User: The target is a response regulator from Herbaspirillum, a protein with a CheY-like receiver domain and an HTH DNA-binding domain, though this sequence may cover only one domain.

Target: MDIEQYDIILVEDNHAVAAMTRRALGNHQMADNMKWFEDAEGAEEFFFSQGYAHRKELHPFLILLDLNLPLMSGHDFLEMIKSNEATSHIPVVMFSSSEDQQDIDKSYTLGANGYVVKSSDPKVLMDTVADTGTYWLNRNRPARGGLAAQPGAQS

Starting design, a 72-residue minibinder: QPIPFFSEEALDKLEELAKKSPGAKEEAKKILKKILEEAKRLYAKQADPGSKEGRNLQMKILFLEYLLSELD

This is the structural model for those sequences.
């Protein structure tokens, strides 16, 4: 299977939220290299069965991760990414409707790099996504774990 | 199973259609309004609007209303 370079990986089962995410990123020229998974199992297969974990030059600048996913939860996937030496330096920002402090604290304990709340207002949601993408793609200095972690230079 | 074939791709195609002419814009709006009315009908039938399915429908409704407002 051909594995392409992606700037952002989105793990999100809500199709409307995924559409708003791609639109917000596209309005800021960040959507061309976004990969969307509808569940954590598909993302897990991509990283660990299809070999993406070992292709550090192709690793994203950001994983946007919904907390409430069917079957494998967002916390389960977060722990999997952060506990594996091949992937632990990839930034993971939780993208959740939950404002429960226990969910937030657990996310950071498991190694999340951020936690943003999904607004029920589409404009606010899309502004939040754009702000998040701008920071992690354009402002953040990626860890040297992957040589391909230079913003914008990888496309 | 409200909109398995109304994905990001379908919405993008409607937006591109809306850019081609005033007539095409009105046609795209009519299609979006039909999708919106169907989503509202399904949402009104939800036994538990706070369920995962109910919230997914609510987000679809809110997004479709946003798209229609942007075409005005």
């Amino acid at each position: 299977m051909d594995i392409e370079q992606y700037d952002i990986i989105l793990v999100e089962d809500n199709h409307a939220v995924a559409a708003m995410t791609r639109r917000a990123l596209g309005n800021h020229q960040m959507a061309d290299n976004m990969k969307w998974f509808e569940d954590a199992e598909g993302a897990e297969e991509f990283f660990f069965s299809q070999g993406y974990a070992h292709r550090k030059e192709l690793h994203p600048f950001l994983i946007l991760l919904d907390l409430n996913l069917p079957l494998m939860s967002g916390h389960d996937f977060l722990e999997m990414i952060k506990s594996n030496e091949a992937t632990s330096h990839i930034p993971v920002v939780m993208f959740s409707s939950s404002e429960d402090q226990q969910d937030i604290d657990k996310s950071y304990t498991l190694g999340a790099n951020g936690y943003v709340v999904k607004s029920s207002d589409p404009k606010v949601l899309m502004d939040t996504v754009a702000d998040t993408g701008t920071y992690w793609l354009n402002r953040n200095r990626p860890a040297r774990g992957g040589l391909a972690a230079q913003p914008g230079a990888q496309s | 199973q409200p909109i398995p074939f109304f994905s990001e791709e379908a919405l993008d195609k409607l937006e591109e259609l809306a850019k081609k002419s005033p007539g095409a814009k009105e046609e795209a709006k009519k299609i979006l309004k039909k999708i919106l009315e169907e989503a509202k009908r399904l949402y009104a039938k939800q036994a538990d609007p706070g369920s995962k399915e109910g919230r997914n429908l609510q987000m679809k409704i809110l997004f479709l209303e946003y798209l229609l407002s942007e075409l005005d």

Where is the site?

Model: It includes the target's helical stretch from His15 to Arg23, a second helical patch at Pro122, Lys123 and Met126, and loop residues Asp13, Asn14, Asn68 to Pro70, Ser119 and Ser120. The binder faces it with helices 1 and 3. All structures and outcomes here are computed predictions, with no experimental check.

User: What does F63L do as the first step?

Model: Predicted binding is much weaker. In the starting design, Phe63 on binder helix 3 lies against the target's Ala19, Met20 and Arg23. With leucine, the binder cannot be placed reliably, which suggests that this patch needs the broad aromatic ring. The starting design remains the current lead.

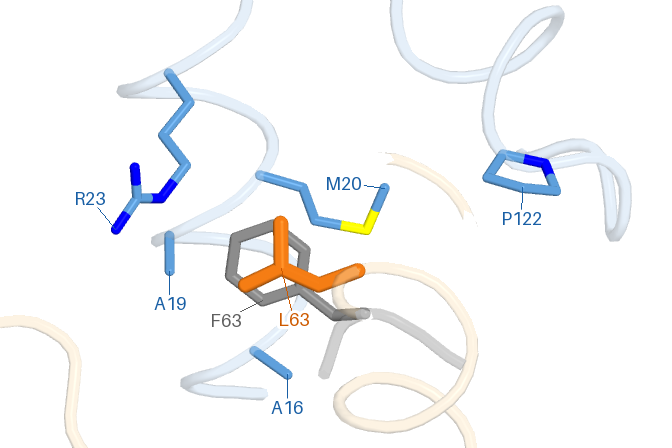
F63L near target Ala19, Met20 and Arg23, with the old side chain gray, the new one orange and target residues blue. These views use one predicted model apiece and draw its polar contacts as dashes; some don't hold up in repeat predictions, and the text doesn't count them.

User: What about E8Q+K52I?

Model: The score is essentially unchanged, so neither is kept. On binder helix 1, Gln8 still touches target Arg22 but loses the glutamate's salt bridge and its Ala19 contact. On helix 3, Ile52 only grazes the target loops, where lysine paired with Asp13 and hydrogen-bonded to the Asn68 backbone. New contacts may compensate: binder Asn56 adds hydrogen bonds to target Asp13 and Asn14, and binder Leu62 reaches Ser120.

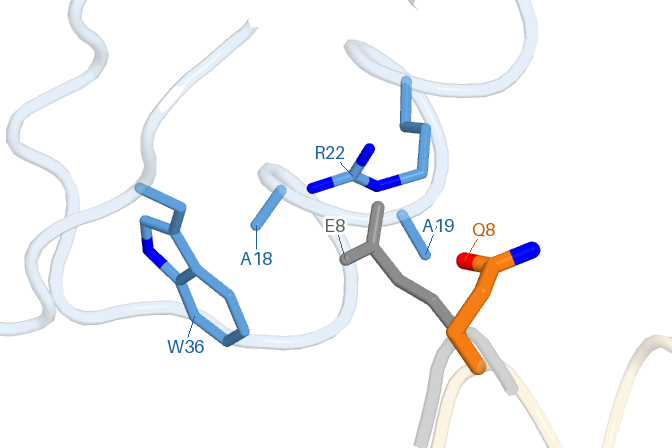
E8Q with target Ala19 and Arg22.

User: And L67A?

Model: The predicted effect is strongly negative, and it is dropped. Leu67, on binder helix 3, rests against target Arg23, whereas the alanine variant has no dependable docking arrangement. A methyl group may be too small to support this end of the helix, though the lost contact need not be the cause.

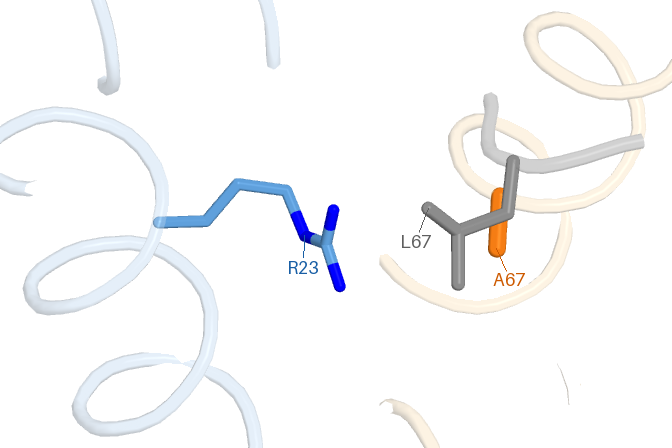
L67A beside target Arg23.

User: How does K52R fare?

Model: It is superior by the score and becomes the current lead. Arg52 keeps the salt bridge to target Asp13 and lies against Asn68 and Pro70, in place of lysine's hydrogen bond to the Asn68 backbone. Its flat guanidinium group plausibly suits these loops by offering both charge and packing surface. The extra contacts of binder Asn56 and Leu62 appear here too, while binder Phe63 loses touch with target Arg23.

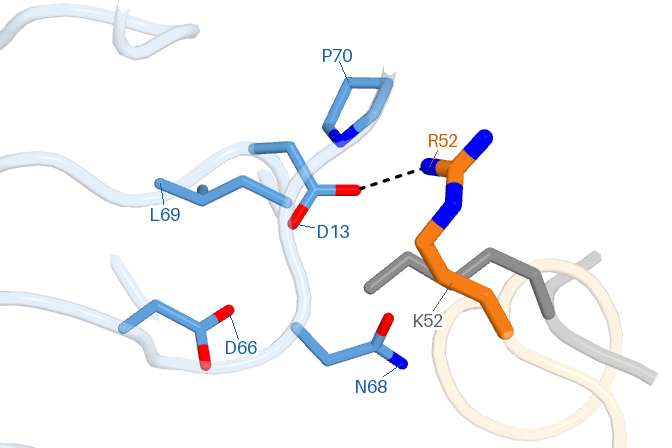
K52R among target Asp13, Asn68, Leu69 and Pro70.

User: What happens with L62F+Y66Q?

Model: Predicted binding is far weaker, so both are discarded. In the current lead, these helix 3 residues flank target Pro122, with Leu62 also touching Ser120 and Tyr66 touching Met126. The variant yields no trustworthy complex. Phenylalanine could crowd the patch, and glutamine removes a ring suited to proline and methionine, but their effects cannot be separated.

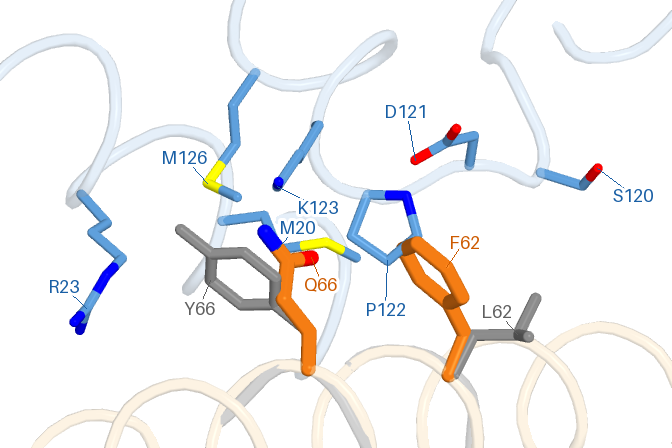
L62F+Y66Q laid onto the earlier design's pose, near target Ser120, Pro122 and Met126.

User: What comes of E8D+N56H?

Model: The predicted effect is positive, and both enter the current lead. The shorter Asp8 retains the salt bridge to target Arg22 but leaves Ala19. On helix 3, His56 keeps a hydrogen bond to target Asp13 and gives up those to Asn14, instead resting against both residues. Binder Lys60 also loses contact with target Ala16. The imidazole may cover the loop better while remaining polar, but neither substitution can be credited alone.

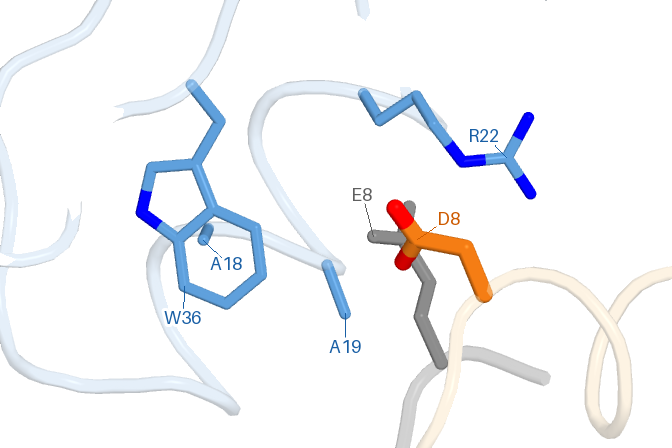
E8D with target Ala19 and Arg22.

User: And F5V+L32I?

Model: Predicted binding is stronger, so the pair is carried forward. Binder position 5 is in a loop and position 32 is in helix 2, and neither holds a persistent contact with the target before or after. The contacts do not explain the gain.

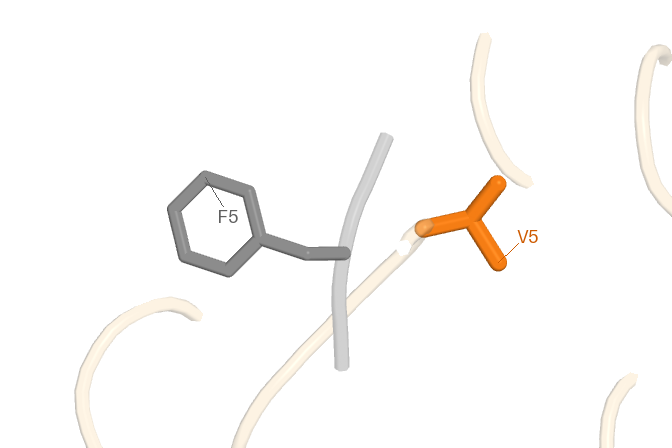
F5V, with no target residue near enough to draw.

User: What does D12T+Q58K do?

Model: The predicted effect is neutral, and the current lead stands. These substitutions remove a negative charge from binder helix 1 and add a positive one to helix 3. Neither the old nor the new side chains engage the target consistently, which may be why the shift matters little.

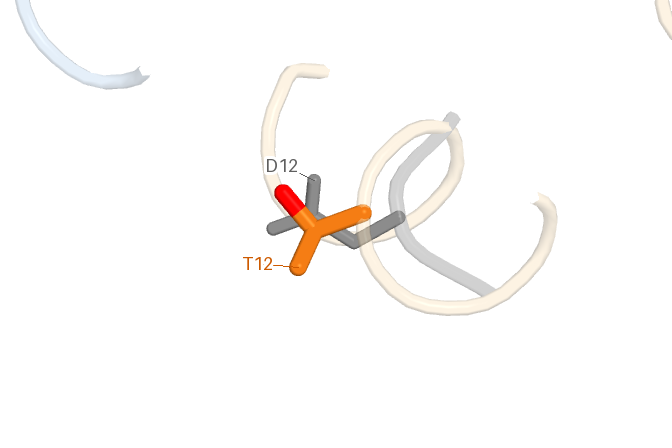
D12T, with no target residue within drawing range.

User: How about F6T+L67Y?

Model: That variant is inferior by the score and is set aside. Phe6, in a binder loop, touches target Ala16, and the smaller threonine does not. Tyr67 leans on target Arg23, which Leu67 by now only brushes, while binder Asp8 loses its packing against Arg22. More contact with Arg23 is evidently not enough to help this pair, though either substitution could be responsible.

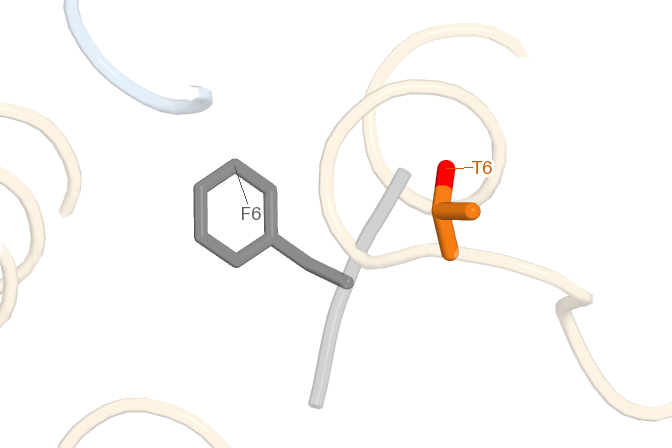
F6T, with the old binder laid onto the new pose and no target residue close enough to show.

User: What is the result of F6H+M59L?

Model: The predicted effect is heavily negative, and neither is retained. His6 loses the contact with target Ala16. On helix 3, Met59 lies against target Val17, but Leu59 meets Ser120 instead. Binder Asp8 also disengages from Ala19 and Arg22, with binder Asp12 taking over the salt bridge. A branched leucine may fit poorly where flexible methionine sits, although the lost phenylalanine could contribute too.

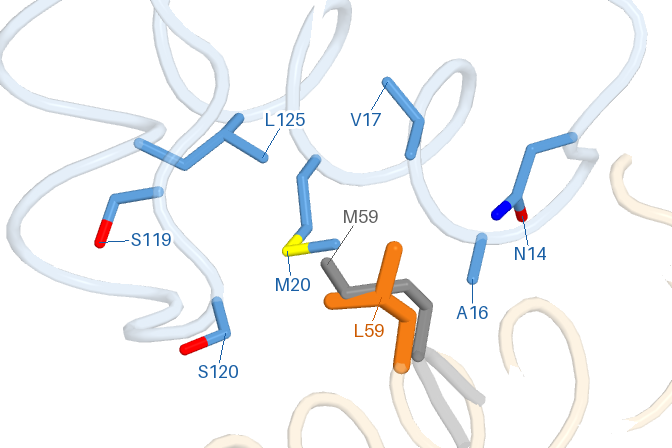
M59L near target Val17, Met20 and Ser120.

User: And D8Y on its own?

Model: Predicted binding is about the same, so Asp8 stays. Tyrosine gives up the salt bridge to target Arg22 and spreads over His15, Ala16 and Ala19, while binder Phe6 loses its hold on Ala16. Aromatic packing seems able to stand in for the charge pair here.

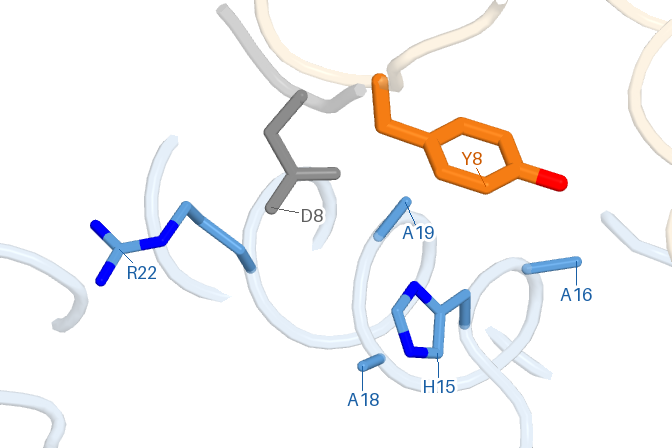
D8Y with target His15, Ala16, Ala19 and Arg22.

User: What about G54A+D72N?

Model: The pair is level with the current lead by the score and is not adopted. Position 54 is in binder helix 3 and position 72 ends the chain, both without lasting target contacts in either form. Alanine generally favors helices more than glycine does, but no benefit shows.

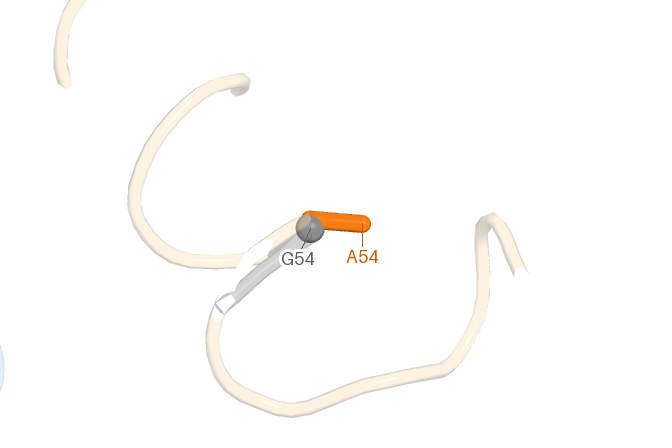
G54A, with no target residue close enough to appear.

User: How does D8E+R52E turn out?

Model: Predicted binding is weaker, and the current lead is unchanged. Glu8 makes the same contacts as aspartate with target Ala19 and Arg22. Arg52, however, pairs with target Asp13, hydrogen-bonds to the backbone of Asn68 and Leu69, and touches Pro70. Glu52 loses all that and puts a negative charge beside Asp13, so the charge reversal is the likelier cause.

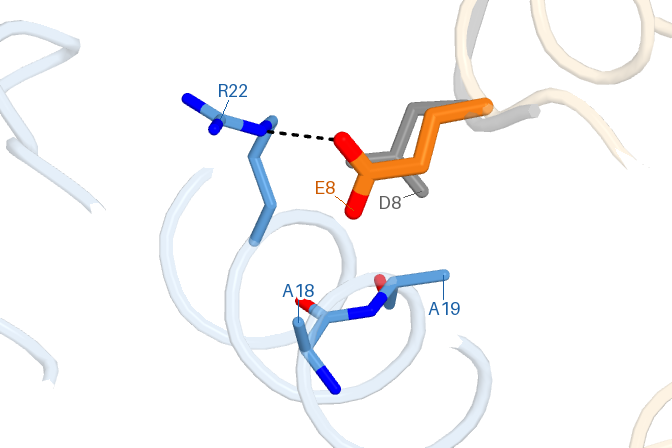
D8E beside target Ala19 and Arg22.

User: What does A10V+L67M do?

Model: It is superior by the score, and both join the current lead. Position 10, in binder helix 1, has no regular target contact as either residue, and Met67 gives up leucine's faint touch on target Arg23. Meanwhile binder Glu15 comes to rest against Arg23. An indirect adjustment of the helices is possible, but the contacts do not identify which substitution helps. They do suggest that position 67 need not touch the target, so alanine's cost there may be structural.

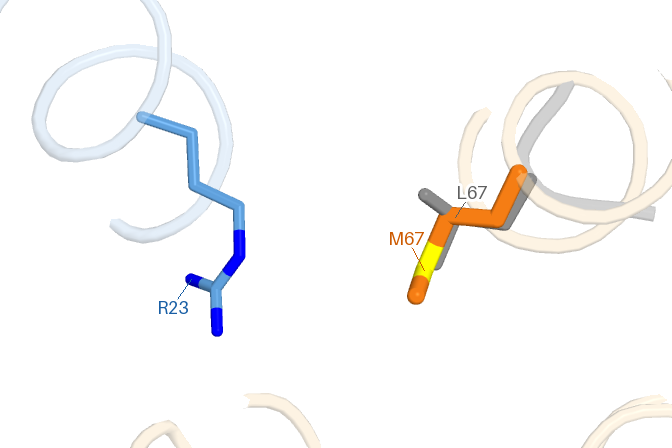
L67M beside target Arg23.

User: And L11V+R52L?

Model: Predicted binding is much weaker, so both are left behind. On binder helix 1, Val11 still touches target Arg23, as leucine does. Leu52 only skims target Asp13 and Pro70, losing arginine's salt bridge and its hydrogen bonds to Asn68, while binder Met59 gains contact with Asn14. Those polar losses probably matter, but isoleucine at 52 is tolerated in an earlier background, so the shorter Val11 may share the cost.

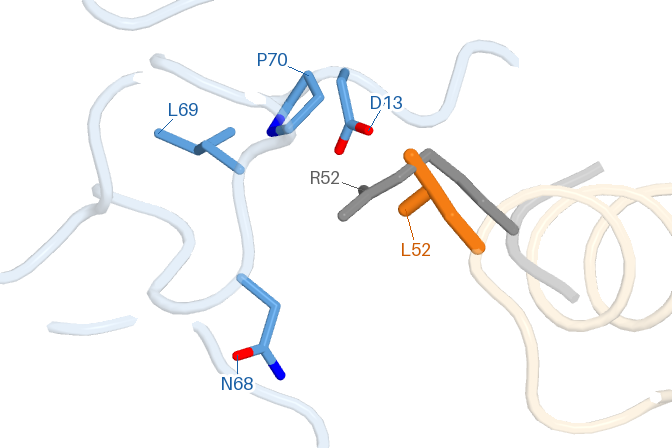
R52L among target Asp13, Asn68 and Pro70.

User: What happens with L11A+M59V?

Model: This variant is far inferior by the score and is not kept. Ala11 scarcely reaches target Arg23. Met59 covers target Ala16, Val17 and Met20, whereas Val59 only skirts them and Asn14. Binder Arg52 gains a hydrogen bond to the target's Leu69 backbone, but both shortened side chains lose packing, which probably outweighs it.

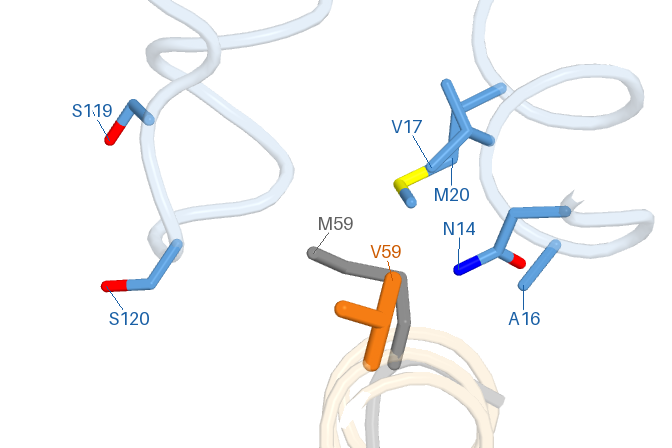
M59V near target Asn14, Ala16, Val17 and Met20.

User: How about Q1S+G50N?

Model: The predicted effect is negligible, and the current lead carries on without them. Both positions are in binder loop regions, and neither forms a stable contact with the target before or after.

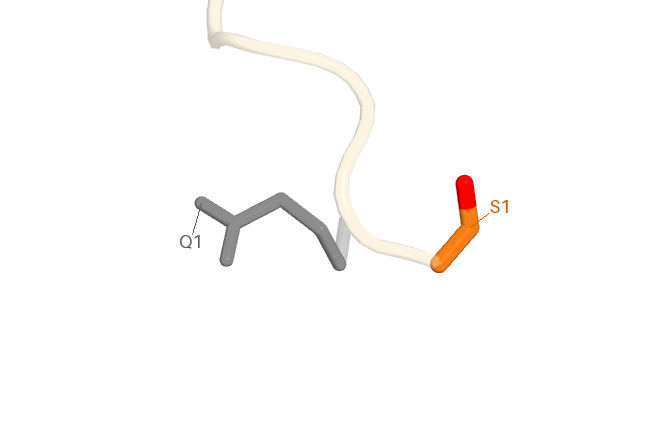
Q1S, with the old binder laid onto the new pose and no target residue near enough to include.

User: And A47G+P49K?

Model: Predicted binding is essentially unchanged, so neither is taken up. Adding glycine and removing proline could loosen this binder loop, but neither position keeps contact with the target in either version.

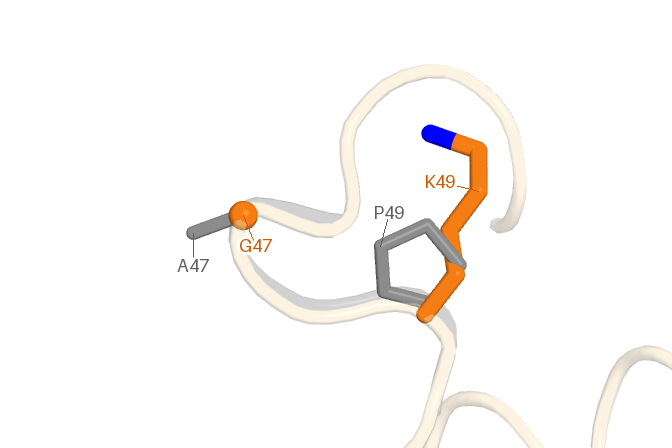
A47G+P49K, with no target residue close enough to draw.

User: Which design is best overall?

Model: The one carrying F5V+E8D+A10V+L32I+K52R+N56H+L67M. It is far superior to the start by the score, and its interface is predicted with confidence.

Final design: QPIPVFSDEVLDKLEELAKKSPGAKEEAKKIIKKILEEAKRLYAKQADPGSREGRHLQMKILFLEYMLSELD

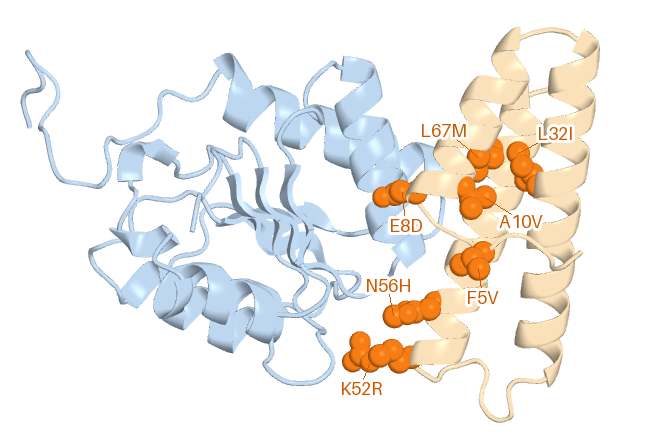
The whole final complex, with the target pale blue, the binder pale orange and side chains that differ from the start as orange spheres.

User: What does this target want from a binder?

Model: The predictions favor a hydrophobic face on binder helix 3: flexible Met59 over target Ala16, Val17 and Met20, aromatic Phe63 over Ala19 and Met20, and Leu62 and Tyr66 around Pro122. At the target's Asp13 loop they favor a positive hydrogen-bond donor, binder Arg52, with the polar ring of His56 alongside.

Target Arg22 and Arg23 are met by the acidic Asp8, Asp12 and Glu15 of binder helix 1, though positions 8 and 12 tolerate uncharged replacements. Binder Leu11 adds packing against Arg23, and Phe6 against His15 and Ala16.

The predictions argue against leucine at binder position 63 and alanine at 67, where methionine is accommodated. On the less certain evidence of paired substitutions, they also disfavor a negative charge at 52, branched residues at 59, shorter ones at 11, polar ones at 6, and L62F+Y66Q.